Interviewer: A phenylalanine at the very tip of the target chain sits at one edge of this site. What are the two proteins?

Designer: The target is putative regulatory protein THA_332 from Thermosipho africanus. A 64-residue minibinder pairs its first strand with a target strand, flanked by a helix on one side and two more strands on the other. All structures and effects on binding here are computed predictions, not measurements.

Interviewer: The target sequence is: MFGLINIGFGNVIAGDRIVAIVNPESAPLKRLKEDAKEEGKLIDATYGRKTRAILISDSNHIILSAIQPETIAQRFMQSFFEIEEQLDKIRRKG

The starting binder, our first reference, is: NEDEYDPNETDDEKYERFMKKLKKLIEEKRRLRGSKDYEELALMDKDGRIYRRLLIKDGKLVVQ

Folding the sequences together gives this model.
């Protein structure tokens, strides 16, 4: 289980709802953002800074972050281990 | 062969190939929803290639 993931500026997402983290160094980025905005599916969490990662949700939302893809991936892994640690504490106590 | 890339493809073609890949990932995620202890997260480059995956399988985290 992935938990809540901080993607910058106090924004959190439900990690289990994300299907991909995409590197945005391609020409389609501008079009991806425009199409998602027109459909009401764009969540811009960059606060005007350079987009360094695009997160794709299972609800077809496109989420922009100024945090690099590998850092976000590390947060996914950390979220998993933190949840496992809490469950282990409960099991040991019981 | 959705991972094959054509250096001569137009921006429109790149966009469509990229979106087709995303749709497949979303469909697979939805199909597996409700599966106990299974999750998959793909890391994709700018060309739509998956270069790393984070998997939760049988309650264990696997990085590929």
């Amino acid at each position: 289980m992935f938990g809540l993931i901080n993607i910058g500026f106090g924004n959190v997402i439900a990690g289990d709802r994300i299907v991909a983290i995409v590197n945005p160094e391609s020409a389609p980025l501008k079009r991806l953002k425009e199409d998602a905005k027109e459909e009401g599916k764009l969540i811009d969490a960059t606060y005007g800074r350079k987009t360094r990662a695009i997160l794709i949700s299972d609800s077809n939302h496109i989420i922009l972050s100024a945090i690099q893809p590998e850092t976000i991936a590390q947060r996914f892994m950390q979220s998993f281990f933190e949840i496992e640690e809490q469950l282990d504490k409960i099991r040991r106590k019981g | 062969n959705e991972d094959e890339y054509d250096p001569n493809e137009t921006d429109d073609e790149k966009y469509e190939r990229f979106m087709k890949k995303l749709k497949k990932l979303i469909e697979e995620k939805r199909r597996l929803r409700g599966s106990k202890d299974y999750e998959e997260l793909a890391l994709m480059d700018k060309d739509g290639r998956i270069y790393r995956r984070l998997l939760i399988k049988d309650g264990k985290l696997v990085v590929q």

Tell me what A42V+L54Y+I56L does to affinity.

Designer: Binder A42 makes backbone hydrogen bonds with target V19 and I21. On the second strand, L54 touches target A73 and M77, and I56 touches target M1, F2 and F80. Predicted affinity is about unchanged, so the reference stays. V42 adds target A20 and Y54 adds F76, but L56 keeps only F80, so gains and losses may cancel.

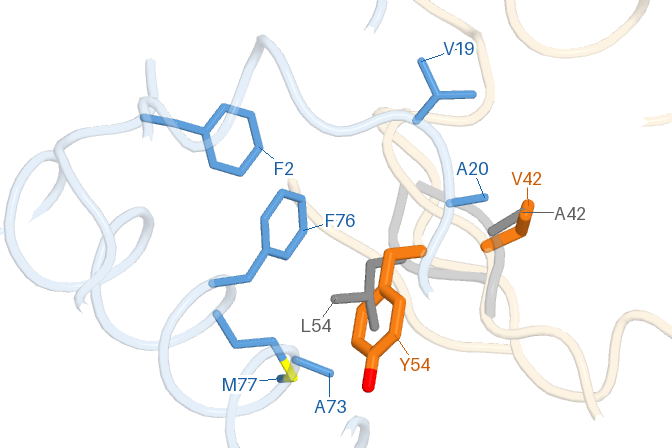
L54Y and A42V near target V19, A20, A73, F76 and M77, with old side chains gray, new ones orange and target residues blue. In every panel, a dashed line is a polar contact in that particular model; the discussion ignores those that don't recur across predictions.

Interviewer: Tell me if M44F compromises binding.

Designer: M44, on the first strand, pairs with target I21 and N23 and rests against V22. It probably does, in the prediction, and is dropped. The ring adds target A20, while binder D12 loses its salt bridge to target R31, though the cause is unclear.

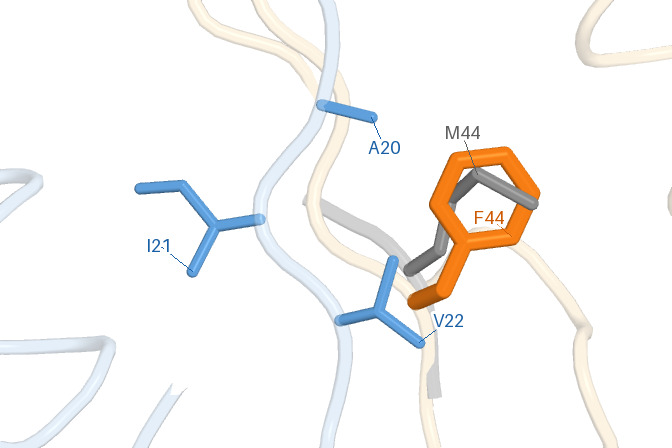
M44F beside target A20, I21 and V22.

Interviewer: Does E39G+A42V+M44F outperform the reference?

Designer: Alongside those two strand positions, this changes loop residue E39, which touches target F2 and the similarly charged D16. It is predicted to outperform, and becomes the reference. V42 and F44 both reach target A20, and G39 only grazes F2. Fuller packing or less repulsion could help, but this trial cannot separate them.

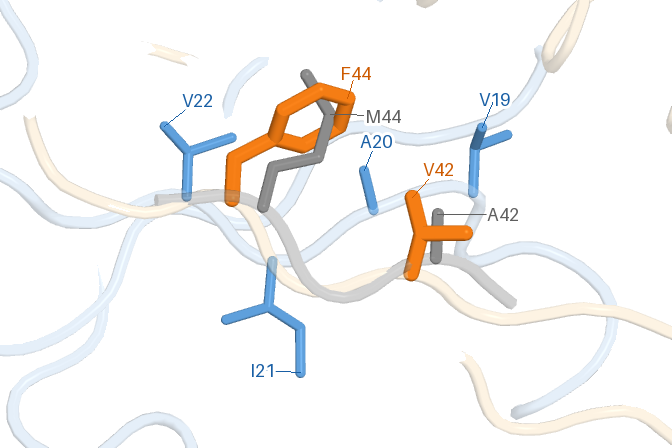
M44F and A42V along target V19, A20, I21 and V22.

Interviewer: Tell me whether E40P+V42A gains or loses affinity.

Designer: E40, just before the first strand, brushes target I18 and V19, while V42 touches target A20. Modelled affinity does neither, so the reference stands. Proline makes similarly faint contact. Alanine loses A20 but keeps the backbone pairing, which may be enough here.

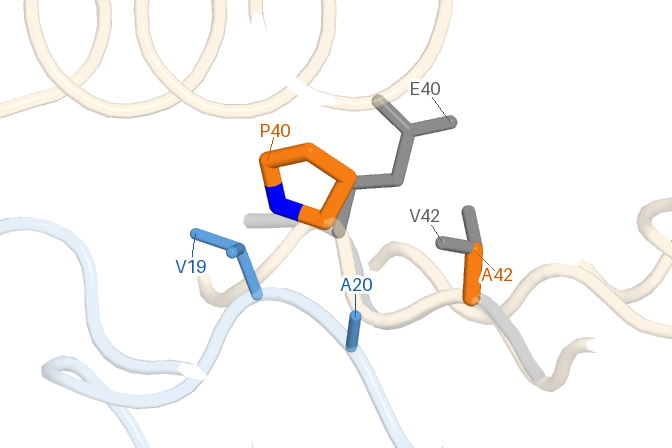
V42A and E40P near target V19 and A20.

Interviewer: Is K29W+R30Y predicted to be the better binder?

Designer: From the binder's helix, K29 hydrogen-bonds to the backbone of target I18, and R30 to that of D58. No, it is predicted far worse. Y30 keeps its bond, W29 does not, and binder R33 loses its salt bridge to D58. Bulky neutral rings probably suit the acidic patch of target D16 and D58 less than flexible, positive side chains do.

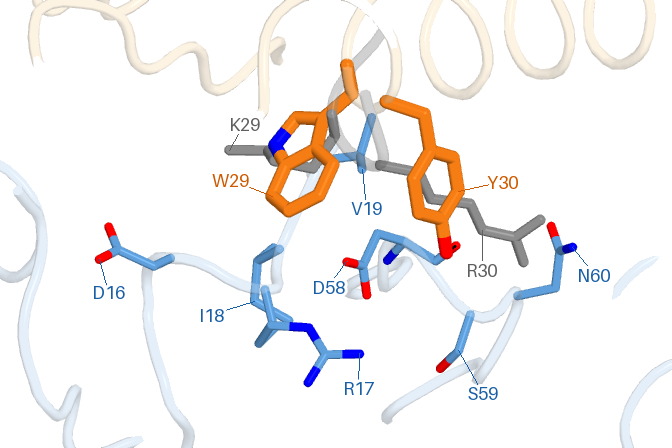
K29W and R30Y among target D16, I18, V19 and D58.

Interviewer: What does G59F do to affinity?

Designer: G59 sits in a binder loop, at the fringe of target F80 and E84. The mutation lowers predicted affinity. The ring finds no firmer contact, and the turn may need a backbone shape that glycine adopts more easily.

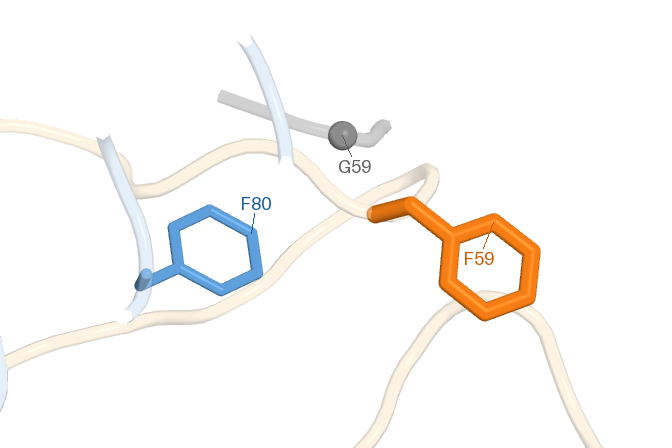
G59F near target F80.

Interviewer: Does going back with F44M compromise binding?

Designer: F44 lies against target A20 and V22. No, predicted binding is intact, though the reference keeps phenylalanine. Methionine gives up A20 but preserves V22 and the strand pairing, so the ring seems dispensable.

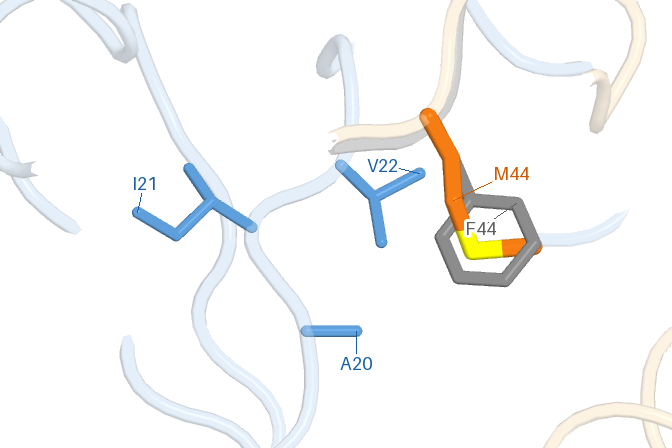
F44M beside target A20, I21 and V22.

Interviewer: Is it correct that G39E+F44M outperforms the reference?

Designer: G39 hardly reaches target F2, and F44 covers target A20 and V22. No, computed performance is on par, and the reference holds. E39 touches target M1 and hydrogen-bonds to F2's backbone, despite nearby D16, while M44 loses A20. This variant is simply the start plus A42V, which suggests valine contributes to the earlier gain.

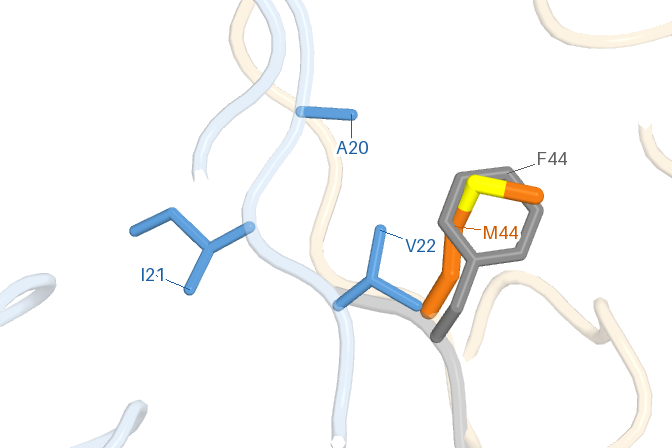
F44M against target A20, I21 and V22.

Interviewer: Does L54F gain or lose affinity?

Designer: L54 faces A73, F76 and M77 on a target helix. It gains slightly in the prediction and becomes the reference. Phenylalanine meets the same three residues, perhaps filling that hydrophobic surface more completely.

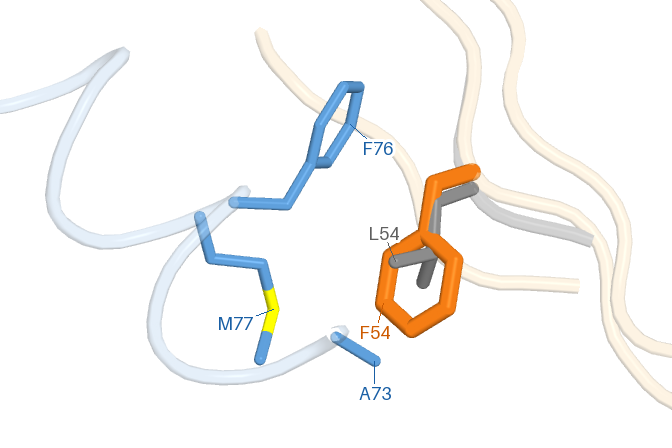
L54F facing target A73, F76 and M77.

Interviewer: Is F44H+Y51K predicted to bind better?

Designer: F44 covers target A20 and V22, and Y51, on the second strand, hydrogen-bonds to target E70. No, it is predicted far worse. The binder cannot be placed reliably, so there are no new contacts to interpret. Polar histidine may suit that greasy surface poorly, but either mutation could be responsible.

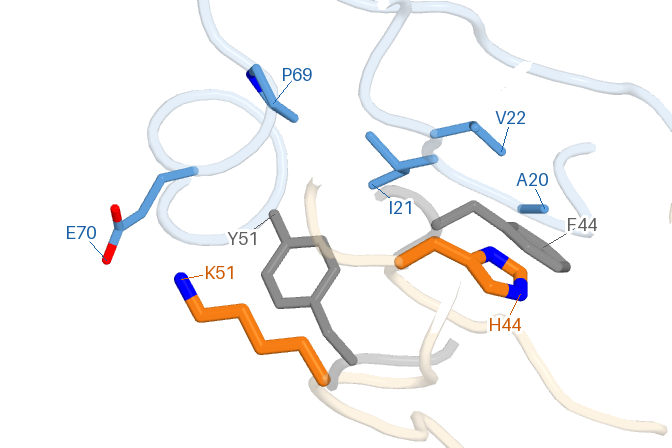
F44H and Y51K with target A20, V22, P69 and E70.

Interviewer: Tell me what E40A+I50P does to affinity.

Designer: Both are loop residues: E40 skims target I18 and V19, and I50 has no lasting contact. Predicted affinity rises slightly, and both mutations carry forward. Neither gains a contact, so the interface doesn't explain it. Proline might steady its loop.

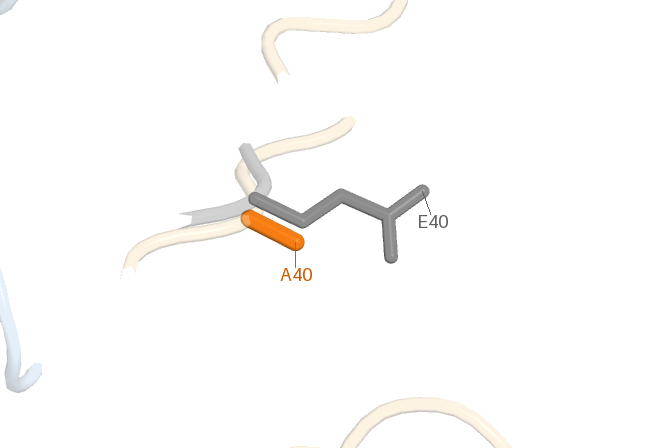
E40A, with no target residue close enough to draw.

Interviewer: Tell me if G39E+A40P compromises binding.

Designer: G39 only grazes target F2, as A40 does target I18 and V19. It doesn't; predicted binding strengthens, making this the reference. E39 has no stable contact, but P40 nestles against target F2 and F76. Its rigid, nonpolar ring plausibly suits those aromatics and shapes the entry into the strand.

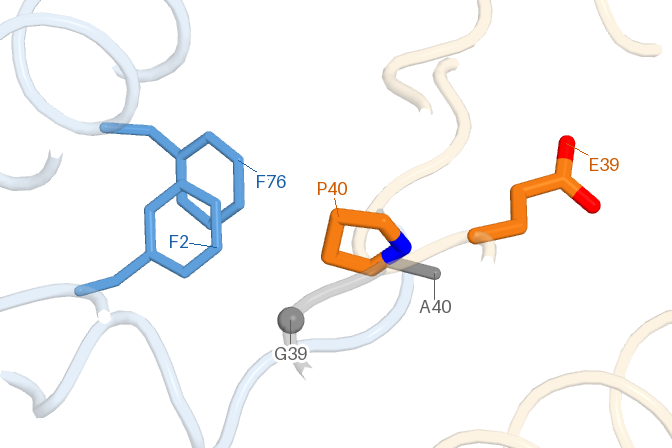
A40P and G39E near target F2 and F76.

Interviewer: Does L32G+K46E+G48L outperform the reference?

Designer: Binder L32, in the helix, has no regular target partner. In a loop, K46 meets target N23 and A27, and G48 skirts target S26 and P28. Predicted performance is on par, so none is kept. E46 contacts target N23, E25 and S26, L48 reaches P28 and L29, and G32 stays clear. Losses elsewhere, including binder D12's salt bridge, may offset the additions.

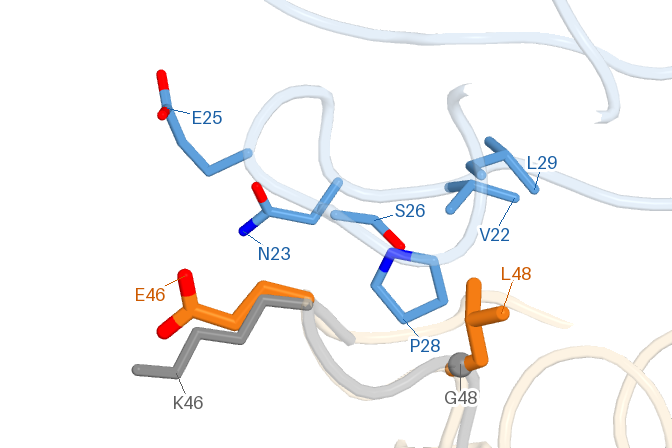
K46E and G48L by target N23, E25, S26, P28 and L29.

Interviewer: Tell me whether P40E gains or loses affinity.

Designer: P40 rests on target F2 and F76. The variant loses a great deal of predicted affinity. Glutamate abandons both rings and only brushes target I18 and V19, which supports proline's packing role. Context seems to matter, though: the earlier proline, introduced with V42A, misses those rings and brings no net gain.

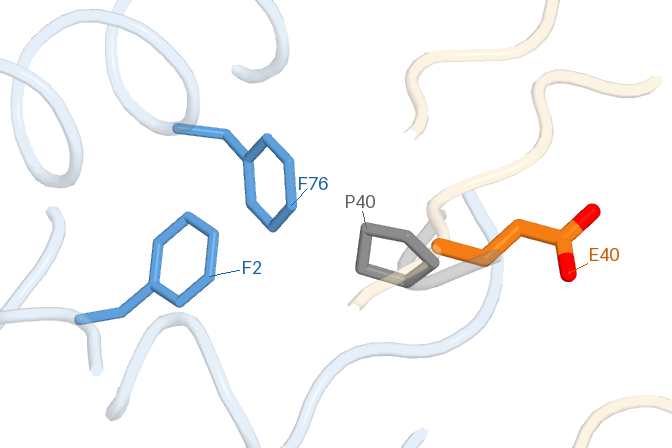
P40E beside target F2 and F76.

Interviewer: Is Y5F+P7E predicted to be the better binder?

Designer: Both lie in the binder's opening loop, without persistent target contact. No, it is predicted comparable, and the reference stays. The replacements don't engage the target either, which probably explains it.

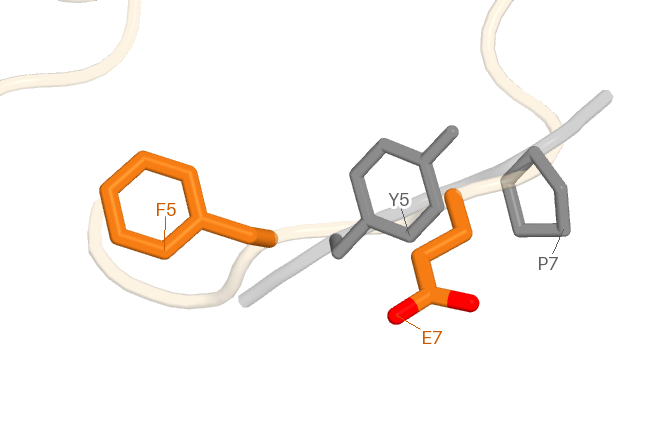
Y5F and P7E, with no target residue near enough to show.

Interviewer: What does F54Y+L55K do to affinity?

Designer: F54 touches target A73, F76 and M77, while its neighbour L55 has no consistent contact. Expected affinity is about unchanged, so neither is adopted. Y54 retains A73 and M77, and K55 stays off the target. Either aromatic ring seems acceptable there.

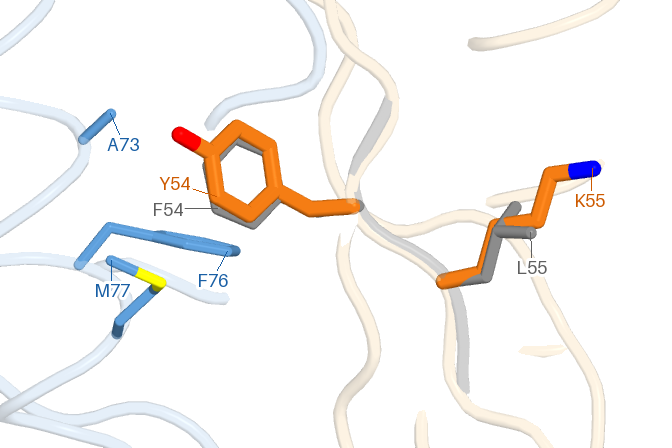
F54Y and L55K near target A73, F76 and M77.

Interviewer: Does L41V+F54V compromise binding?

Designer: L41, on the first strand, spans target I18, V19, A20, I21 and F76, and F54 lies on the target helix. Yes, predicted binding is compromised. V41 keeps only I21 and F76, and V54 loses steady contact. Valine is probably too short, although the two effects aren't separated.

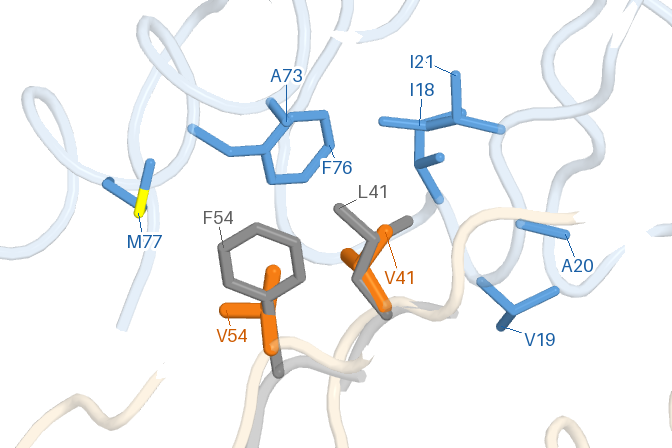
L41V and F54V with target I18, V19, A20, I21, A73, F76 and M77.

Interviewer: Which design is best overall?

Designer: The reference established by G39E+A40P, predicted to bind far better than the start. Its net mutations are E40P+A42V+M44F+I50P+L54F.

Its sequence is: NEDEYDPNETDDEKYERFMKKLKKLIEEKRRLRGSKDYEPLVLFDKDGRPYRRFLIKDGKLVVQ

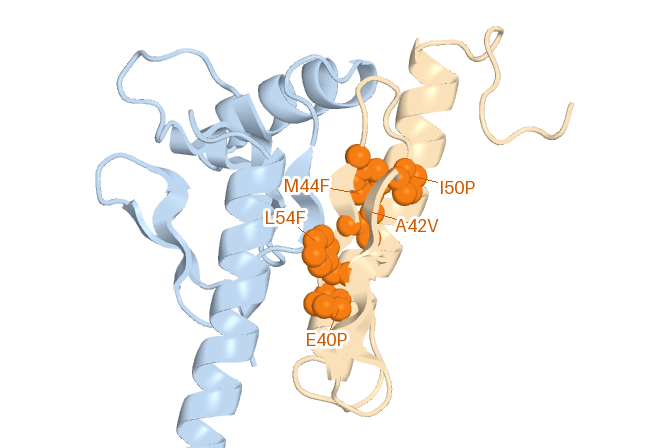
The whole final complex, with the target pale blue, the binder pale orange and side chains that differ from the start as orange spheres.

Interviewer: What does this target want from a binder?

Designer: The predictions favor a strand at binder positions 41 to 44, paired with target V19 to N23 and carrying hydrophobic side chains: leucine at 41 and the unvaried 43, probably valine at 42, and phenylalanine or methionine at 44. They favor proline at 40 when it can reach target F2 and F76, and an aromatic at 54 against target A73 and M77. On the binder's helix, they favor lysine and arginine at 29 and 30, donating hydrogen bonds to the target backbone beside its acidic patch.

They disfavor large rings at binder 29 and 30 together, shortening 41 and 54 together, histidine at 44 combined with lysine at 51, phenylalanine in place of glycine 59, and glutamate in place of a well-packed proline 40.